# Mutating a nanobody against an actinomycete serine/threonine protein kinase

The target is a serine/threonine protein kinase from Actinomycetes, or possibly one domain of it: MYDVCMTNNVDENWIEYRRDGDHERLGWIAPEGERFTVIDVLGVPRETFADWVEAEQYLDKLGLAYLSEPYELCVDDEWIPVRIVNASPSEIQVKSEDYGAIDAPIRTWTLPFPKPSTLRRAK

The starting binder is a nanobody (VHH): QLQLVESGGGLVQAGGSLRLSCTASGSISYLGWFRQGPGKEREFVASIFIRTGKTYYVDSVKGRFTISRDNAKNTLYLQMNSLKSEDTAVYYCAAVDSSSDGRLLHWGKGTRVTVSS

Predicted starting complex, target first:
């Protein structure tokens, strides 16, 4: 049973960036001509800069806190609330948001990397 | 651990030329040249993707600077022609280790270029 077409497809041009203190991967910086595009750990392009140092500073400031924010997943044409459980170049795992409901079933989904359009920030 | 050694910096008069070298201890997939002028942030100068040979240059050096390589010596060069005082900086090479899973950028120690008027 195939539920995700998974490839470890960090683009060959993506240069990994890790925080100095704890060596945690904050994302990638992709040289694109004379500019540098910042890519977050979900594989999503964020901003593009003229200089490498600016790209580093952006990732340091961005951190990883956005991974703990609420998201929504499109399932059968309906946006349902989810939380990110795991994010890596091979897959993104999310679980259903239960909002404290004790008897609600918990579902999980395995999604491809980079983040698909079926997964979005909740508002 | 990838090691990078720059050489070829020095003092040159405006209009002159220098060739910088960057020798890598291992296999690389990307090499960039960066420079840091007095009181300035480090900035991009030129780059090459090794597999494709594709090169890029910041506008201020296009037509004056050229990246070339000598695969036999695992060395890349930055030929700098028509030098201007604004090219005065410490020049760094930086490269991605193609044998590493992490694809991290490694930096050389730099070589100083001074362009006198």
């Amino acid at each position: 049973m195939y539920d995700v077409c998974m490839t470890n497809n960090v683009d060959e041009n993506w240069i990994e960036y890790r925080r100095d203190g704890d060596h945690e991967r904050l994302g990638w910086i992709a040289p694109e001509g004379e500019r540098f595009t910042v890519i977050d750990v979900l594989g999503v392009p964020r901003e593009t800069f003229a200089d490498w140092v600016e790209a580093e500073q952006y990732l340091d400031k961005l951190g990883l806190a956005y991974l703990s924010e609420p998201y929504e997943l499109c399932v059968d044409d309906e946006w349902i609330p989810v939380r990110i459980v795991n994010a890596s170049p091979s897959e993104i795992q999310v679980k259903s948001e239960d909002y404290g409901a004790i008897d609600a079933p918990i579902r999980t989904w395995t999604l491809p990397f980079p983040k698909p359009s079926t997964l979005r920030r909740a508002k | 651990q990838l090691q990078l050694v720059e050489s070829g910096g020095g003092l040159v008069q405006a209009g002159g030329s220098l060739r910088l070298s960057c020798t890598a201890s291992g296999s690389i997939s990307y090499l960039g040249w960066f420079r840091q002028g007095p009181g300035k942030e480090r900035e991009f100068v030129a780059s090459i993707f090794i597999r494709t040979g594709k090169t890029y240059y910041v506008d201020s050096v296009k037509g004056r600077f050229t990246i070339s390589r000598d695969n036999a010596k695992n060395t890349l060069y930055l030929q700098m022609n028509s030098l201007k005082s604004e090219d005065t900086a410490v020049y760094y090479c930086a490269a991605v280790d193609s044998s590493s899973d992490g694809r991290l950028l490694h930096w050389g120690k730099g070589t100083r270029v001074t362009v006198s008027s």

The site on the target combines nonpolar side chains (Ile15, Pro31, Phe36, Trp52) with acidic ones (Glu12, Glu16, Glu34, Asp51) and the basic Arg18. Numbering is sequential along each chain and follows no antibody scheme.

All structures and outcomes here are computed, not measured. Each variant is built on the best design so far, called the incumbent, and compared with it.

## Y56N/G102K/L105M

Q: Binder Tyr56 rests on target Gly33, Gly102 grazes target Glu16, and Leu105 lies against target Ile15 and Trp52. Which way does predicted affinity move with Y56N/G102K/L105M?

A: It stays about level, so the starting design remains the incumbent. Asn56 and Met105 keep their predecessors' contacts. Lys102 comes near target Arg18, while binder Glu43 is no longer close to target Asp51, perhaps trading one repulsion for another.

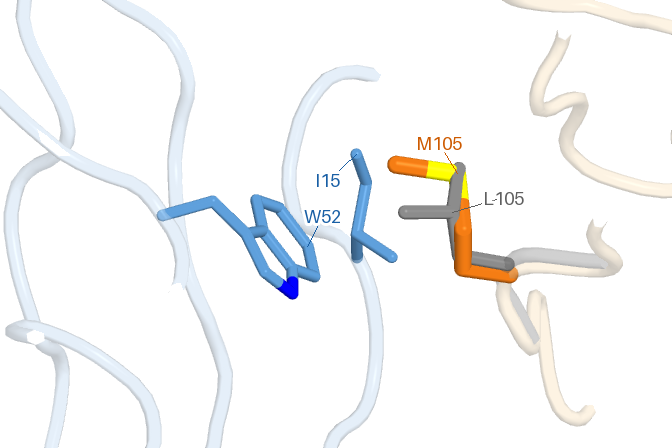
L105M is shown with the old side chain in gray, the new one in orange, and target Ile15 and Trp52 in blue. Only one of the repeated predictions is pictured each time, with dashes for its possible hydrogen bonds; the text follows the consensus of the predictions, so the two can differ.

## Y56G/R103Y

Q: Binder Tyr56 touches target Gly33. Binder Arg103 leans on target Glu12, hydrogen-bonds to its backbone, and pairs backbone to backbone with target Glu16. Is Y56G/R103Y predicted to bind more tightly than the incumbent?

A: No, predicted binding is far weaker. The variant finds no reliable placement, so there are no new contacts to show which mutation is responsible.

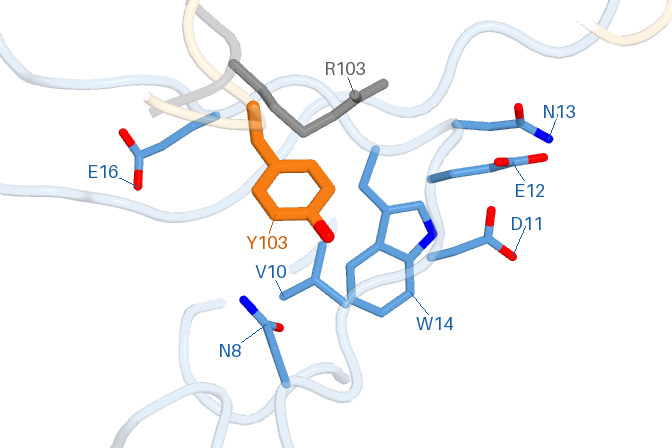
R103Y is shown with target residues including Glu12, Asn13, Trp14 and Glu16.

## G102K/R103L

Q: Binder Gly102 skims target Glu16, and Arg103 bonds to the target backbone at Glu12 and Glu16. Would G102K/R103L be expected to outcompete the incumbent?

A: No, it would be expected to lose badly, and no convincing complex forms. Lys102 is tolerated in the first variant, so suspicion falls on replacing Arg103, though that mutation is not isolated.

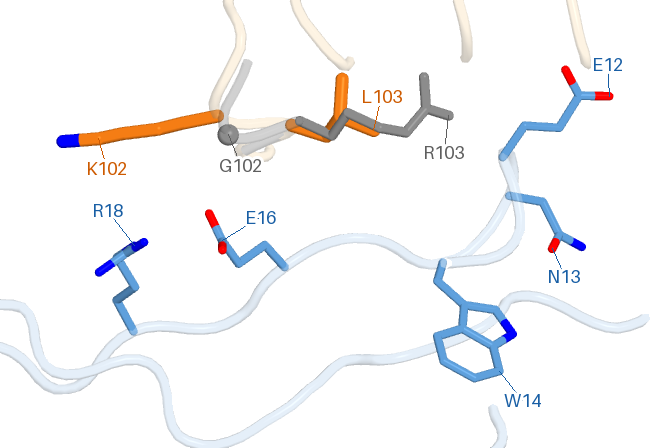
G102K and R103L appear with target Glu12, Asn13, Trp14, Glu16 and Arg18.

## L104V

Q: Binder Leu104 lies across target Glu16 and Arg18. Which direction does modelled affinity take with L104V?

A: Downward, and the binding position becomes uncertain. Valine is shorter and branches nearer the backbone, so in this sequence it may cover the two target side chains less well.

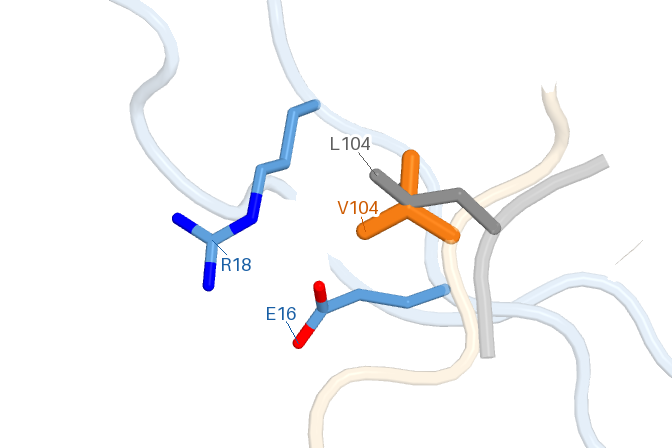
L104V is shown beside target Glu16 and Arg18.

## S47Q/G102N

Q: Binder Ser47 and Gly102 make only glancing contact with target Gly33 and Glu16, respectively. Is S47Q/G102N computed to bind more tightly than the incumbent?

A: No, computed binding is much weaker, with no dependable pose. Both mutations enlarge small residues, so crowding is possible, but the contacts do not establish a cause.

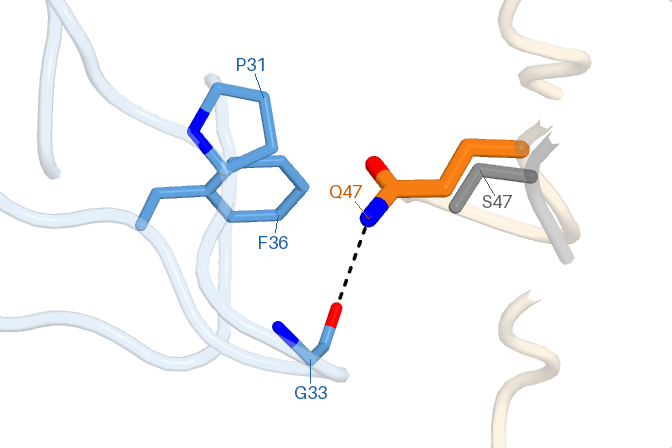
S47Q appears with target Pro31, Gly33 and Phe36.

## L104R

Q: Binder Leu104 touches both the acidic Glu16 and the basic Arg18 of the target. Would L104R be expected to outcompete the incumbent?

A: Plausibly not; they look evenly matched, and the incumbent stays. Arg104 forms a salt bridge with target Glu16 but also presses against the like-charged Arg18. Attraction and repulsion may roughly cancel.

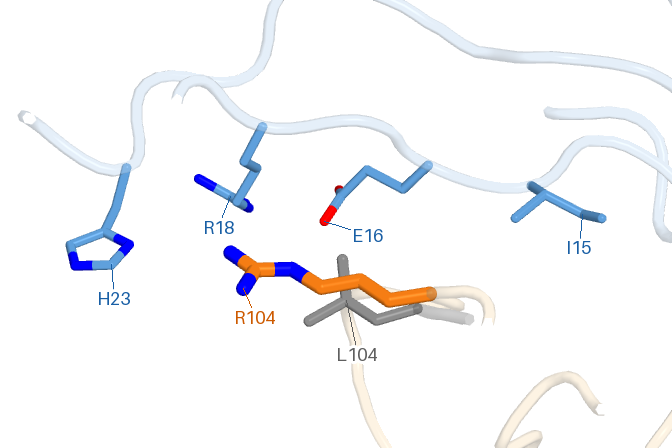
L104R is shown among target Ile15, Glu16, Arg18 and His23.

## G102S

Q: Binder Gly102 only brushes target Glu16. Which way does predicted affinity move with G102S?

A: Upward, and this variant becomes the incumbent. Ser102 still hardly touches Glu16, but elsewhere binder Phe44 gains a backbone hydrogen bond to target Asp51. The local contacts do not explain the gain. Serine is less flexible than glycine and may steady the binder's loop while adding little bulk.

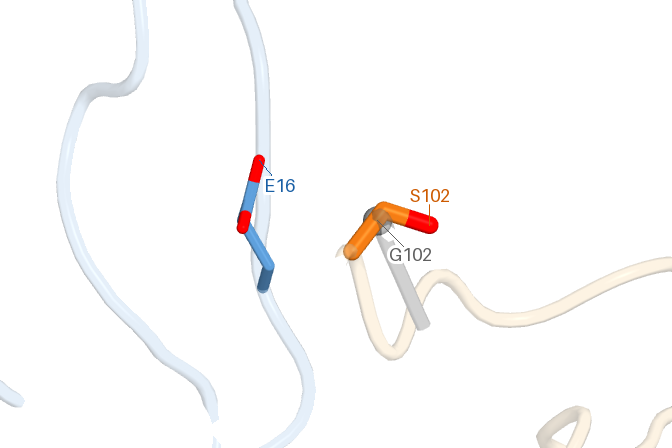
G102S is shown beside target Glu16.

## I28L/F49W/L104V

Q: Binder Ile28 has no lasting target contact, Phe49 sits on target Asn13 and Pro31, and Leu104 spans target Glu16 and Arg18. Is I28L/F49W/L104V predicted to bind more tightly than the incumbent?

A: Yes, predicted binding is tighter, and all three mutations carry forward. Leu28 stays out of steady contact, Trp49 keeps both partners, and Val104 retains only Glu16. Binder Tyr56 now also reaches target Glu34, while binder Asp59 is no longer near that like charge.

Tryptophan's larger ring may cover target Pro31 better, but no single mutation can take the credit. L104V loses on its own earlier, so its cost is apparently either outweighed or dependent on the surrounding sequence.

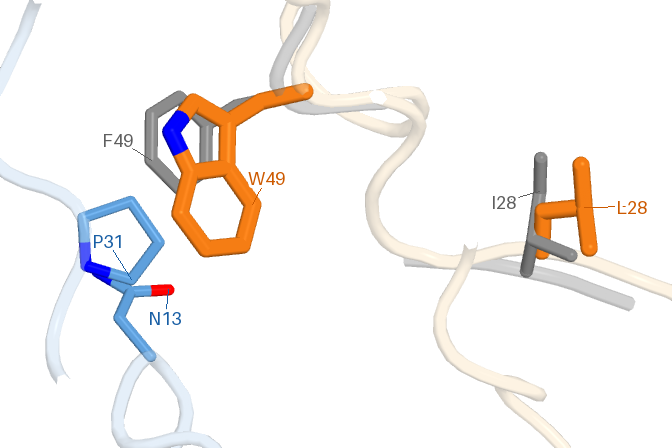
F49W and I28L appear with target Asn13 and Pro31.

## R103N/V104E

Q: In this incumbent, binder Arg103 pairs with the backbone of target Glu16, and Val104 rests against the same residue. Would R103N/V104E be expected to win a competition for the target?

A: No, it would be expected to lose by a wide margin. Asn103 keeps the backbone pairing and adds a hydrogen bond to the backbone of target Trp14. However, Glu104 puts a negative charge beside target Glu16, and binder Tyr56 loses target Glu34. Repulsion and the removal of a positive charge from an acidic region could both contribute.

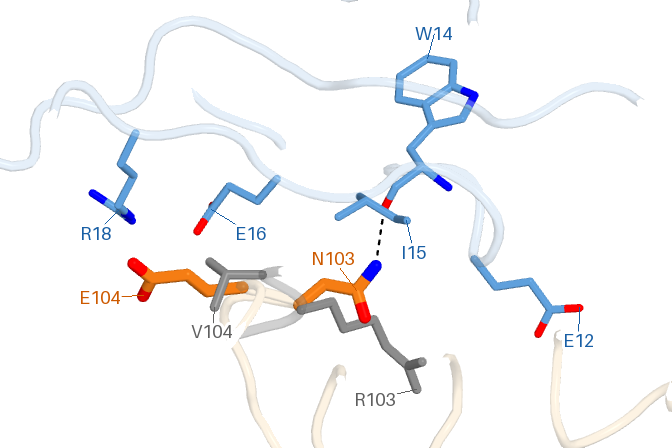
R103N and V104E are shown with target Glu12, Trp14, Ile15, Glu16 and Arg18.

## Y30F/Y56H

Q: Binder Tyr30 covers target Ile15 and Pro31, while Tyr56 covers target Gly33 and Glu34. Which direction does computed affinity take with Y30F/Y56H?

A: Sharply downward. Phe30 keeps its contacts, and His56 adds target Phe36 and a hydrogen bond to the backbone of target Gly33. Binder Glu41 gains a hydrogen bond to target Gln57, and binder Arg42 a salt bridge with target Glu56.

Against these gains, binder Phe44 loses target Glu34, binder Trp107 loses target Trp52, and binder Asp59 again approaches target Glu34. The nanobody may shift, giving up packing that the new polar bonds cannot replace.

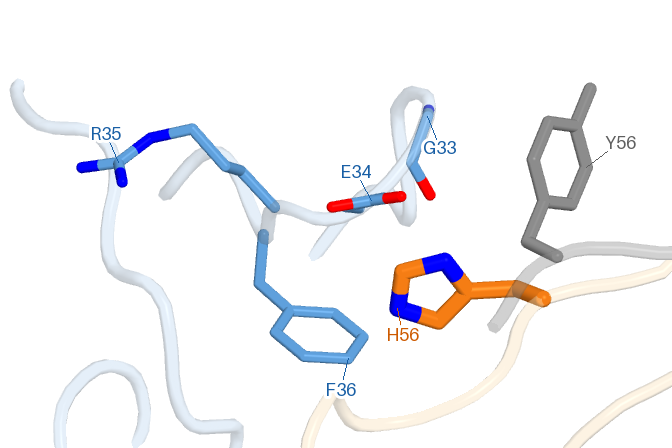
Y56H is shown with target Gly33, Glu34, Arg35 and Phe36.

## L105F

Q: Binder Leu105 nestles against target Ile15 and Trp52. Is L105F modelled to bind more tightly than the incumbent?

A: No, modelled binding is far weaker, and no trustworthy pose emerges. Phenylalanine is also hydrophobic, so shape is the likely problem: its rigid ring may not fit a space that accepts leucine or flexible methionine.

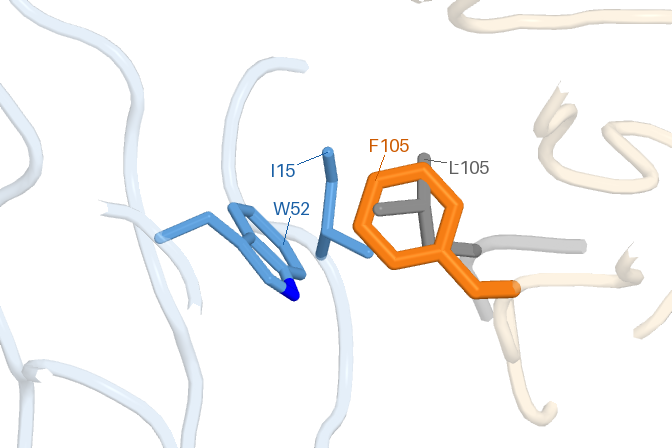
L105F appears with target Ile15 and Trp52.

## S102N/R103Y

Q: Binder Ser102 lightly touches target Glu16, whose backbone pairs with that of binder Arg103. Would S102N/R103Y be expected to outcompete the incumbent?

A: No, it is predicted to fall far behind, and it cannot be placed with confidence. Each mutation also appears in an earlier losing pair, so either or both may disturb this loop.

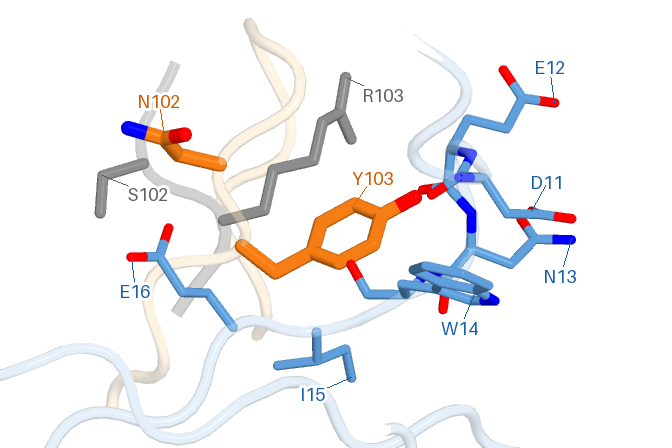
S102N and R103Y, laid onto the earlier design's pose, are shown with target Asp11 through Glu16.

## L105G

Q: Binder Leu105 makes nonpolar contact with target Ile15 and Trp52. Which way does predicted affinity move with L105G?

A: Steeply downward, with no well-defined binding position. Glycine probably leaves the hydrophobic patch uncovered and loosens the loop. Together with L105F, this suggests a need for a medium-sized side chain.

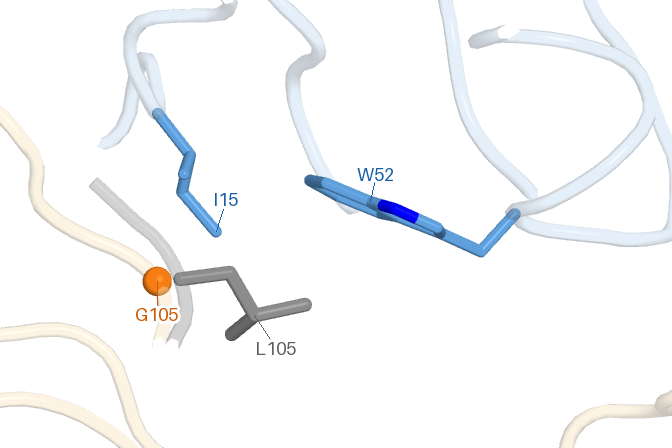
L105G, laid onto the earlier design's pose, appears with target Ile15 and Trp52.

## W49F/S102G

Q: Binder Trp49 lies on target Asn13 and Pro31, and Ser102 grazes target Glu16. Is W49F/S102G, which restores two starting residues, predicted to bind more tightly than the incumbent?

A: No, predicted binding is much weaker, and the pose is uncertain. What remains is the starting design plus I28L/L104V. Trp49, Ser102 or both therefore seem important to the incumbent, though their shares cannot be separated here.

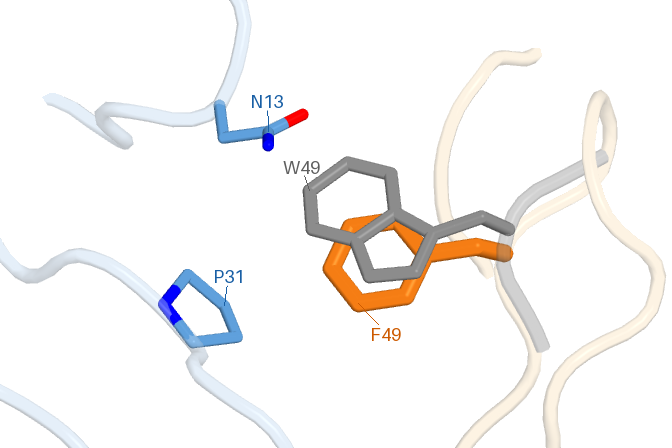
W49F is shown beside target Asn13 and Pro31.

## L31V/R51N

Q: Binder Leu31 makes no persistent target contact, while Arg51 forms a salt bridge with target Glu12. Would L31V/R51N be expected to outcompete the incumbent?

A: Yes, plausibly it would, and it becomes the new incumbent. Val31 also lacks steady contact, and Asn51 only skims Glu12, so the contacts do not explain the gain. An exposed salt bridge can be worth little, and Val31 might act indirectly through the nanobody's own packing.

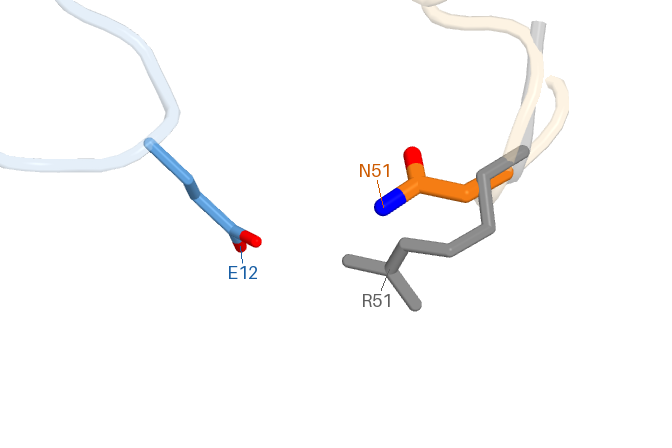
R51N is shown beside target Glu12.

## S47T/R103Y

Q: Binder Ser47 just reaches target Gly33, and Arg103 hydrogen-bonds to the target backbone at Glu12 and Glu16. Which direction does modelled affinity take with S47T/R103Y?

A: Far downward, without a credible pose. R103Y now accompanies a large loss with three different partner mutations. That points to a need for arginine here, although Thr47 may share the blame.

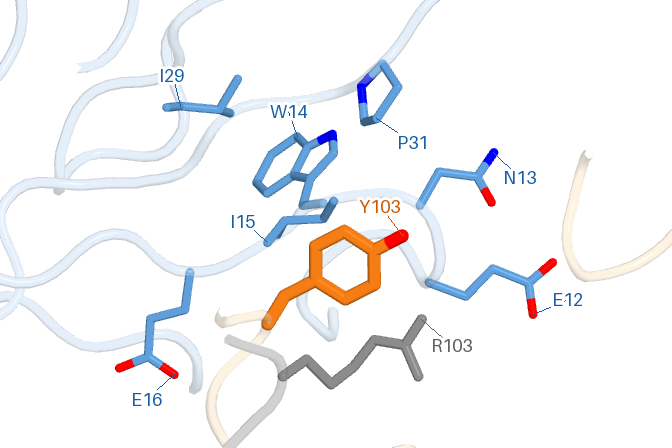
R103Y, laid onto the earlier design's pose, appears with target Glu12 through Glu16, Ile29 and Pro31.

## The resulting design

The best design overall carries I28L/L31V/F49W/R51N/G102S/L104V: QLQLVESGGGLVQAGGSLRLSCTASGSLSYVGWFRQGPGKEREFVASIWINTGKTYYVDSVKGRFTISRDNAKNTLYLQMNSLKSEDTAVYYCAAVDSSSDSRVLHWGKGTRVTVSS

It is predicted to bind far better than the starting nanobody, with moderate confidence in the modelled interface. In this complex, binder Ser102 hydrogen-bonds to target Glu16.

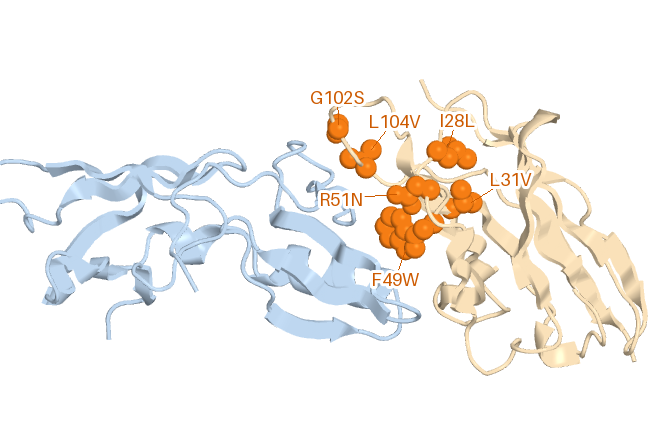
The whole final complex shows the target in pale blue and the binder in pale orange, with side chains that differ from the start as orange spheres.

## What this target wants from a binder

The predictions favor aromatic and aliphatic cover for the target's nonpolar surface. Binder Tyr30, Val96 and Leu105 meet target Ile15, while binder Phe34, Leu105 and Trp107 meet target Trp52. Binder Phe34 and Phe44 cover target Phe36, binder Tyr30 and Trp49 cover target Pro31, and binder Tyr56 lies over target Gly33 and Glu34. Binder positions 34, 44, 96 and 107 are never mutated, so their roles rest on contacts alone. Position 105 shows the clearest preference, for a medium-sized hydrophobic residue: leucine, or possibly methionine.

Along target Glu12 to Glu16, the predictions favor a small, polar serine at binder position 102 and arginine at 103, which bonds to the target backbone. Every variant replacing Arg103 fares far worse, though each has a second mutation. Binder position 104 accepts leucine or arginine, and valine in suitable company. The salt bridge from binder position 51 appears dispensable, at least alongside L31V.

The predictions argue against glycine or phenylalanine at binder position 105. Less certainly, because the evidence comes from paired mutations, they also disfavor enlarging binder Ser47, placing asparagine at 102 or an acid at 104, and trading aromatic packing for extra polar bonds.